A histidine stands out on the surface we are looking at, just along the chain from an aspartate and an arginine, beside a patch of hydrophobic loop residues. It belongs to our target, an EfeO-type cupredoxin-like domain-containing protein from Nonomuraea. Every structure and binding effect here is computed rather than measured, and could be mistaken.

Here is the target: MSHALHARRTARPAMGLATAAVTLAAFGGAVGAAPPAQATRTEAATITVTATEFHLALPSHHVKPGAYTFRLRNAGHAPHGLSVKGPKVSATSAVIMPGRSTTLPVRLRKGTYHLWCPVDRHRQHGMATTIKVG

And here is our starting minibinder, 64 residues long: SKEEMLKSYKKQYKKMKRQLKELEAAGDEDNAAAIKKAKNNLKEYKAWLKKEIKKFKKAKKKKQ

In silico complex, binder last:
Amino acid sequence: MSHALHARRTARPAMGLATAAVTLAAFGGAVGAAPPAQATRTEAATITVTATEFHLALPSHHVKPGAYTFRLRNAGHAPHGLSVKGPKVSATSAVIMPGRSTTLPVRLRKGTYHLWCPVDRHRQHGMATTIKVG
Amino acid sequence: SKEEMLKSYKKQYKKMKRQLKELEAAGDEDNAAAIKKAKNNLKEYKAWLKKEIKKFKKAKKKKQ
Repeated sequence: MSHALHARRTARPAMGLATAAVTLAAFGGAVGAAPPAQATRTEAATITVTATEFHLALPSHHVKPGAYTFRLRNAGHAPHGLSVKGPKVSATSAVIMPGRSTTLPVRLRKGTYHLWCPVDRHRQHGMATTIKVG
Repeated sequence: SKEEMLKSYKKQYKKMKRQLKELEAAGDEDNAAAIKKAKNNLKEYKAWLKKEIKKFKKAKKKKQ
């Protein structure tokens, strides 16, 4: 019986803007007088963005403020990427080929964020949308 | 048009090459996995682009 090695190739985080988006508020040292602050951490929710020629589909165009991960899924036949711009965010994912996915962690604040495909001429073909936060 | 889109995809390829060179120049050993993924992605893009160019040349040749 050959040893079925369950060696999983663990893919490293997506290239480009592989930035840890979560800022952790931590208290160092010994605490004598103040009660420990309750550090409420919200796990980043995933927003799957589905790309086709030439459309970005969102599951919702309204979300609450918080930490999110955009997951771009290329369901088209051409290369696509995702750019996001809005309050305190200007981020761009890798350009990925059909059938691939990539992630883009962000922190969304109250306001409007613009999403588009940065591949040349794709935005001009209508590959853009918005999401309102708040 | 197909010509304009092909020009755009060639321009995008050059942009991706430049971005990879910038990532390599940053020189951080912790970026090794990211660099490998970027190289693979660029190879896939180049292969896709070559096929698109070939299709266009065939179609143009038949119209002449």

On the binder's first helix, Tyr9 hydrogen-bonds to that histidine, target His122. On its second, Tyr45 and Trp48 rest against target Pro79 and Met97. We compare each variant with the working design, the best one so far.

## Positions 9 and 41

Adding Tyr9→Ala + Asn41→Asp to the binder should make binding much weaker. Tyr9 lies against target Ala78, Val119 and His122, and alanine has neither its ring nor its hydroxyl. Binder Asn41 hydrogen-bonds to the backbone of target Val95, where aspartate's side chain could not act as a donor. No reliable complex emerges, and either substitution could be responsible.

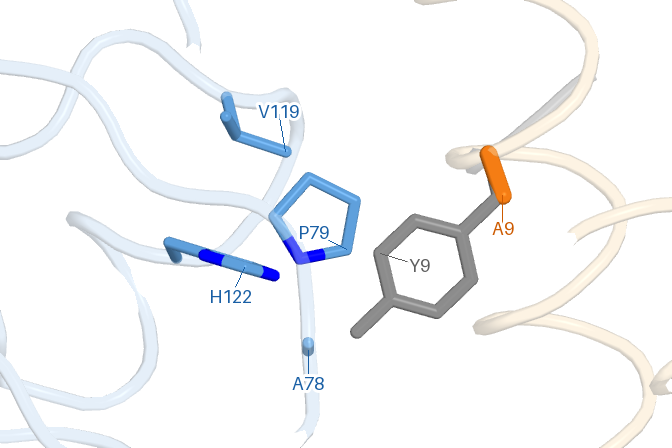
Tyr9→Ala is overlaid on the earlier pose, old side chain gray and new orange, with target Ala78, Pro79, Val119 and His122 in blue. Dashes in these pictures mark polar contacts in a single prediction; the discussion ignores those that don't recur across predictions.

## Positions 4, 37 and 44

With Glu4→Ala + Lys37→Glu + Glu44→His, predicted affinity decreases relative to the working design. Binder Glu44 forms a salt bridge with target Arg100; histidine only grazes target Met97, and the binder shifts. Its positions 4 and 37 make little or no contact before or after, so the lost charge pair is the likeliest cause.

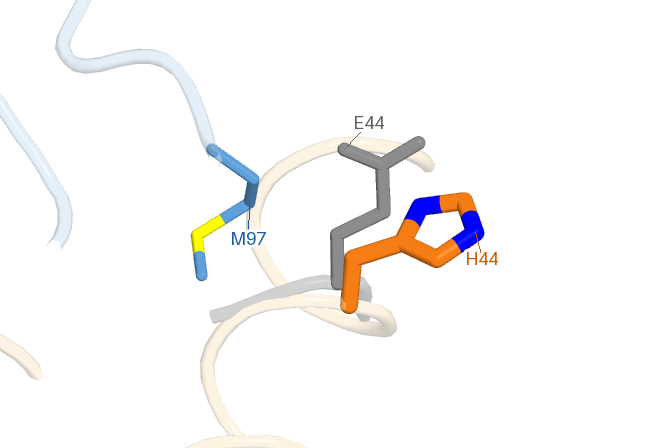
Glu44→His appears beside target Met97, with the old binder overlaid on the new pose.

## Positions 12 and 31

Now Gln12→Val + Asn31→Lys: this greatly improves predicted affinity. On the first helix, Gln12 touches target Val119, whereas valine nestles against both Val95 and Val119. A compact hydrophobic side chain plausibly suits these two valines better than a polar amide. Binder position 31, in a loop, makes no lasting contact.

The binder also resettles. Its Glu4 meets target Arg121, its Met5 reaches target His122, and its Ser8 trades target Asp120 for the backbone of Arg121, while its Trp48 gives up a hydrogen bond to the backbone of target His77. Both substitutions enter the working design.

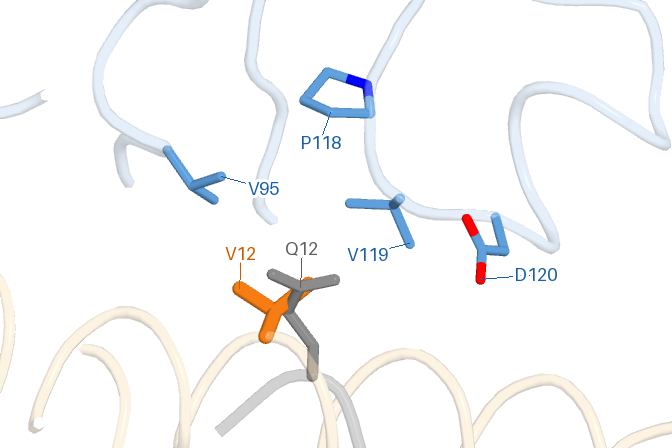
Gln12→Val is shown with target Val95, Pro118, Val119 and Asp120.

## Positions 34, 37 and 40

We evaluate Ala34→Lys + Lys37→Ala + Asn40→Asp, and the prediction is favorable. All three sit on the second helix, and none holds a contact with the target before or after. Contacts don't explain the gain, though rearranged surface charge might contribute. We carry all three forward.

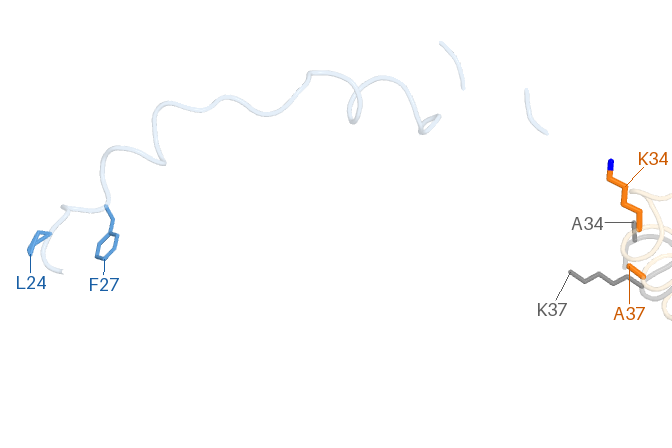
Ala34→Lys + Lys37→Ala are shown with target Leu24 and Phe27.

## Positions 12 and 44

For Val12→Tyr + Glu44→Tyr, the computed verdict is a large loss, with no dependable placement of the binder. Tyrosine may be too bulky for the spot against target Val95 and Val119. At binder position 44, it also removes the charge that pairs with target Arg100.

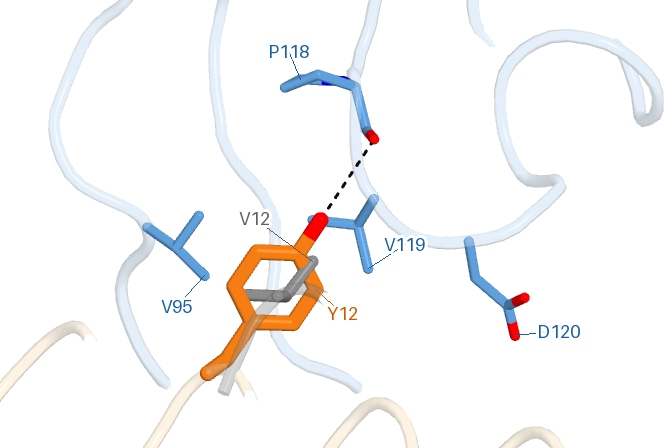
Val12→Tyr is shown with target Val95, Pro118, Val119 and Asp120.

## Positions 12, 34 and 63

The Val12→Gln + Lys34→Ala + Lys63→Ala variant is predicted to be strongly detrimental. Glutamine keeps target Val119 but loses Val95, and several contacts revert to the starting pattern: binder Glu4 leaves target Arg121, and binder Met5 leaves target His122. Binder positions 34 and 63 stay off the interface. Seeing the reversal points to Val12 as important, although we never change it alone.

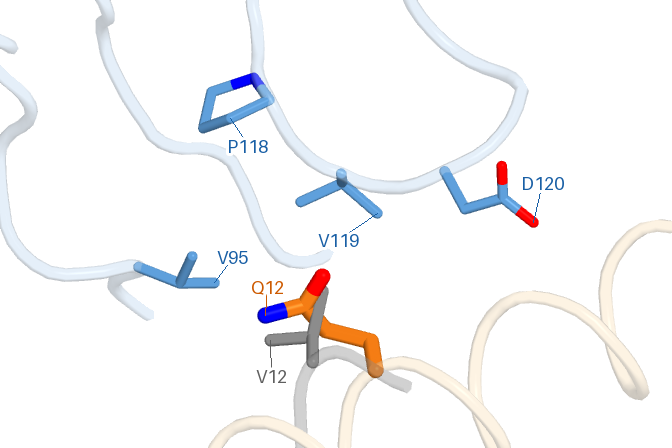
Val12→Gln is shown with target Val95, Pro118, Val119 and Asp120.

## Positions 1, 5 and 8

Adding Ser1→Gln + Met5→Ser + Ser8→Phe should weaken binding sharply. Binder Met5 spans target Phe54, Arg121 and His122; serine instead hydrogen-bonds to target Asp120. The new Phe8 leans on target Val119 and Asp120, replacing a hydrogen bond to the Arg121 backbone, and binder position 1 loses a faint contact with that arginine. The binder moves, and its Tyr9 switches its hydrogen bond from target His122 to Asp120. The new contacts apparently cannot repay the old.

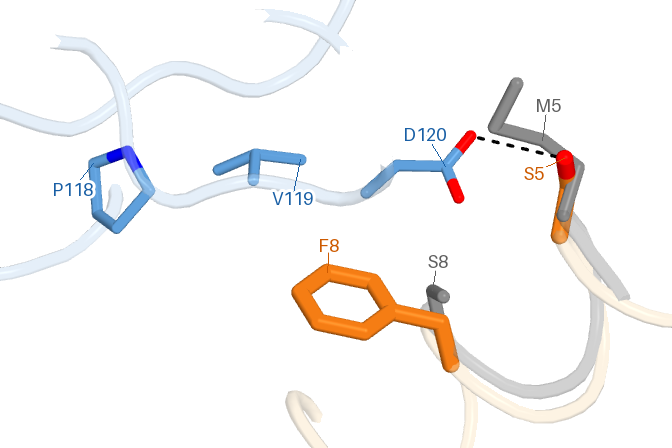
Met5→Ser + Ser8→Phe appear with target Pro118, Val119 and Asp120, the old binder overlaid on the new pose.

## Positions 44 and 48

With Glu44→Met + Trp48→Ser, modelled affinity falls far below that of the working design, and the binding mode becomes uncertain. Tryptophan offers a broad face to target Pro79 and Met97 that serine cannot match. Methionine might still touch target Met97, but cannot form the salt bridge to Arg100. Both losses may matter.

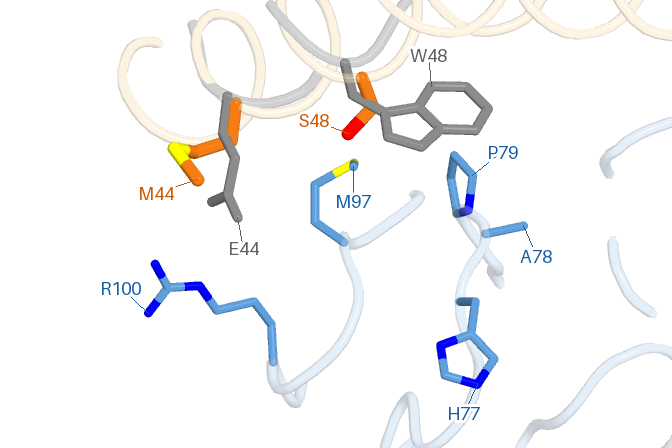
Trp48→Ser + Glu44→Met are overlaid on the earlier pose, near target His77, Ala78, Pro79, Met97 and Arg100.

## Positions 8 and 44

Take Ser8→Trp + Glu44→Phe: this greatly weakens expected affinity, and no convincing complex forms. Binder Ser8 is close enough to hydrogen-bond to the backbone of target Arg121, so an indole probably crowds that spot. Phenylalanine, meanwhile, offers target Arg100 no opposite charge.

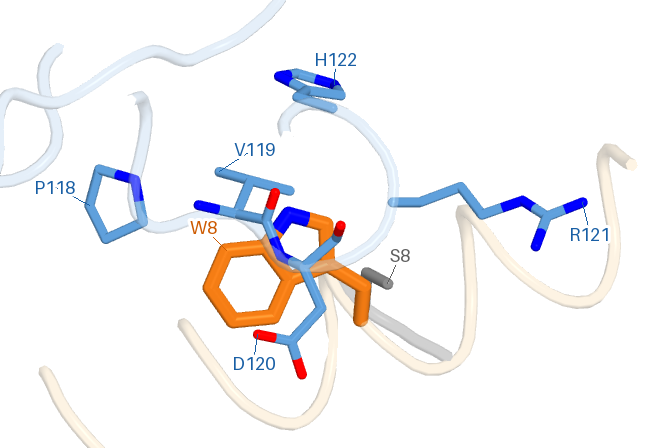
Ser8→Trp is overlaid on the earlier pose, beside target Pro118 through His122.

## Positions 4, 16 and 44

We evaluate Glu4→Arg + Met16→Arg + Glu44→Asp, and the computed call is very unfavorable. Without a trustworthy pose, we reason from the old contacts. Binder Glu4 pairs with target Arg121, which another arginine could repel. Binder Met16 only brushes target Val95, a poor partner for a charge. Aspartate keeps the negative charge at position 44, but may be too short to reach target Arg100 while touching Met97.

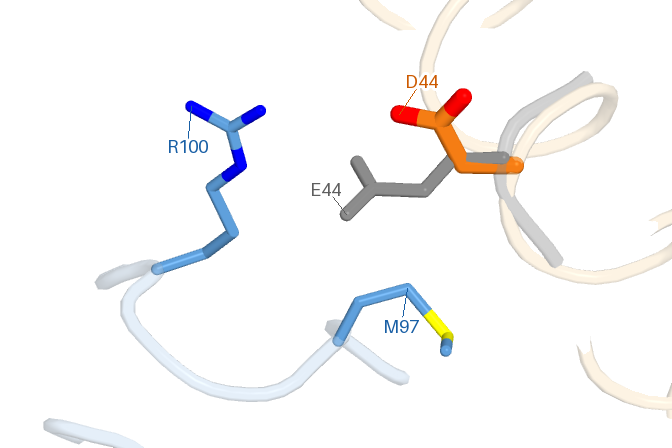
Glu44→Asp is overlaid on the earlier pose, with target Met97 and Arg100.

## Positions 11, 41 and 45

For Lys11→Tyr + Asn41→Tyr + Tyr45→Phe, the predicted verdict is a heavy loss, and the binder finds no clear position. The tyrosines replace two polar partners: Lys11, salt-bridged to target Asp120, and Asn41, bonded to the backbone of target Val95. Phenylalanine retains the ring that meets target Pro79 and Met97, so it looks mildest, but we cannot separate the three.

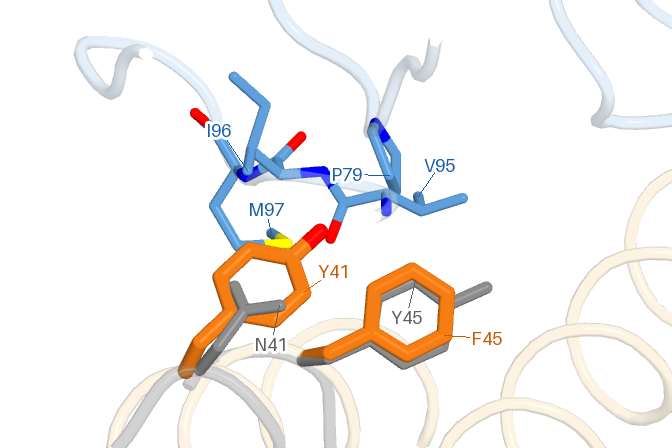
Asn41→Tyr + Tyr45→Phe are overlaid on the earlier pose, with target Pro79, Val95, Ile96 and Met97.

## Positions 5, 9 and 11

The Met5→Ile + Tyr9→Val + Lys11→Gln variant is modelled as severely detrimental, with no well-defined complex. Valine probably cannot cover target Pro79, Val119 and His122 as Tyr9 does, and it has no hydroxyl for the histidine. Isoleucine lacks methionine's flexible reach toward target Phe54, and glutamine removes the charge facing target Asp120.

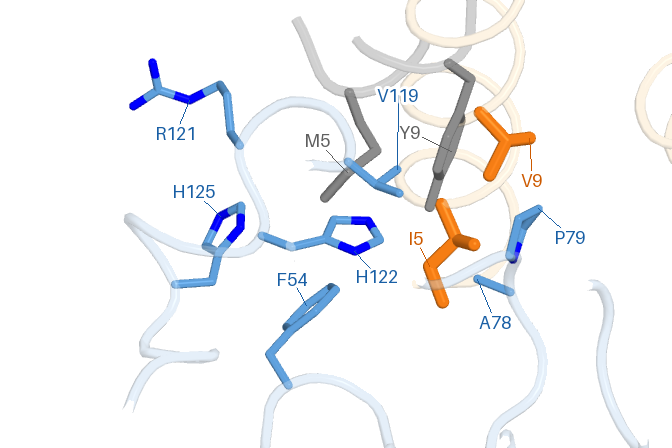
Tyr9→Val + Met5→Ile are shown with target residues including Phe54, Pro79, Val119 and His122.

## Positions 39 and 53

Adding Lys39→Glu + Ile53→Lys should make binding weaker. Neither of these second-helix positions engages the target before or after, and binder Asn41 even gains contacts with target Arg100 and the backbone of Met97. The contacts leave this decline unexplained.

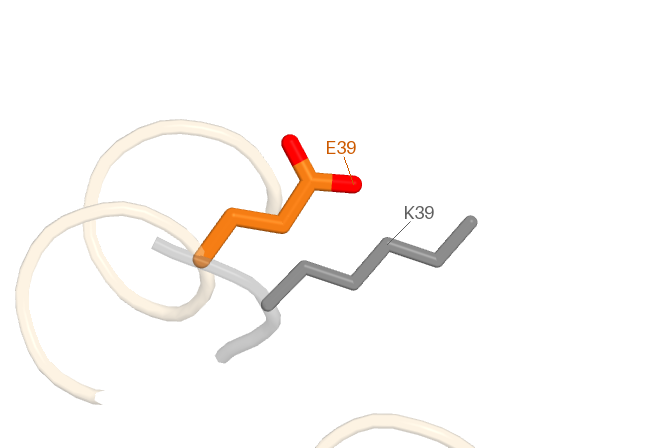
Lys39→Glu is shown, with no target residue near enough to draw.

## Positions 4 and 8

With Glu4→Ala + Ser8→Tyr, predicted affinity drops steeply, and the pose is unresolved. Both original residues hold target Arg121, Glu4 by its charge and Ser8 by its backbone. Alanine cannot keep the salt bridge, and tyrosine again puts a large ring where space may be tight.

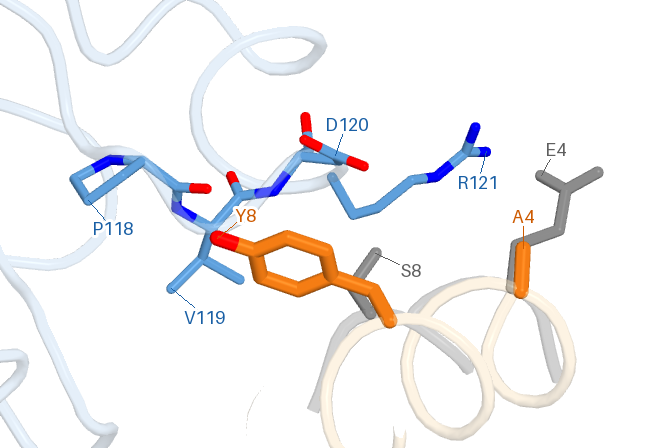
Ser8→Tyr + Glu4→Ala are overlaid on the earlier pose, with target Pro118 through Arg121.

## Positions 4 and 44

Consider Glu4→Gln + Glu44→Leu: this weakens computed affinity. Glutamine still touches and hydrogen-bonds to target Arg121, and leucine lies against target Met97 and Arg100. Binder Ser8 and Asn41 also pick up contacts. Yet both salt bridges are gone, suggesting that charge pairing at one or both arginines adds something neutral contact does not.

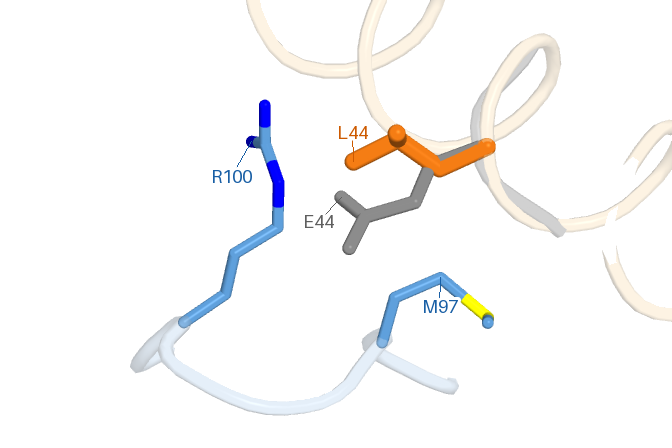
Glu44→Leu appears with target Met97 and Arg100, the old binder overlaid on the new pose.

## Positions 30 and 56

We evaluate Asp30→Gly + Phe56→His, and the prediction is roughly neutral. Position 30 lies in the binder's loop and 56 on its second helix. Neither keeps a target contact in either form, consistent with so little change. The working design stays as it is.

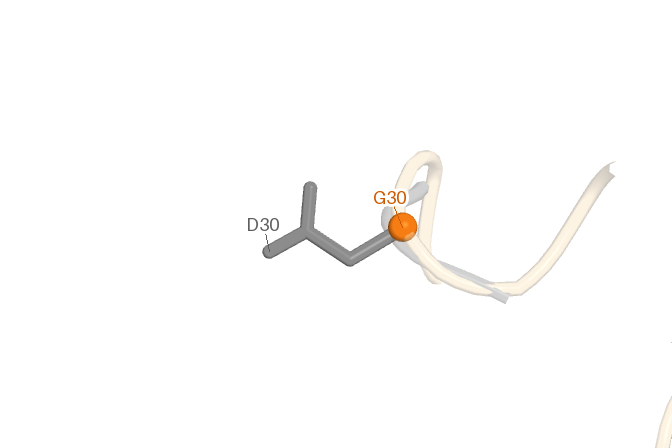
Asp30→Gly is shown, with no target residue near enough to draw.

## What this target asks of a binder

The best design overall carries Gln12→Val + Asn31→Lys + Ala34→Lys + Lys37→Ala + Asn40→Asp, and is predicted to bind far better than the start.

Here is its sequence: SKEEMLKSYKKVYKKMKRQLKELEAAGDEDKAAKIKAAKDNLKEYKAWLKKEIKKFKKAKKKKQ

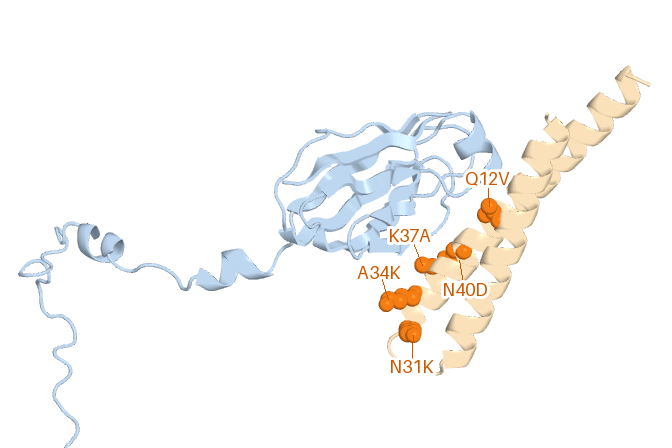
The whole final complex shows the target in pale blue and the binder in pale orange, with side chains that differ from the start as orange spheres.

The predictions favor a hydrophobic center built from both helices. At binder position 12, that means a compact nonpolar side chain against target Val95 and Val119. The binder's flexible Met5 reaches target Phe54, Arg121 and His122, while its Tyr9 supplies both a ring and a hydrogen bond to that histidine. Its aromatic Tyr45 and Trp48 cover target Pro79 and Met97.

Around that center, they favor matched charges: binder Glu4 with target Arg121, binder Lys11 with target Asp120, and binder Glu44 with target Arg100. Small polar residues, binder Ser8 and Asn41, hold the target's backbone at Arg121 and Val95 respectively.

Because the substitutions come in groups, each preference is an inference, and changes away from the interface can matter too. Still, the predictions argue against placing bulky rings at binder positions 8, 12 or 41, shrinking its Met5, Tyr9 or Trp48, and removing or reversing the charges that form its salt bridges.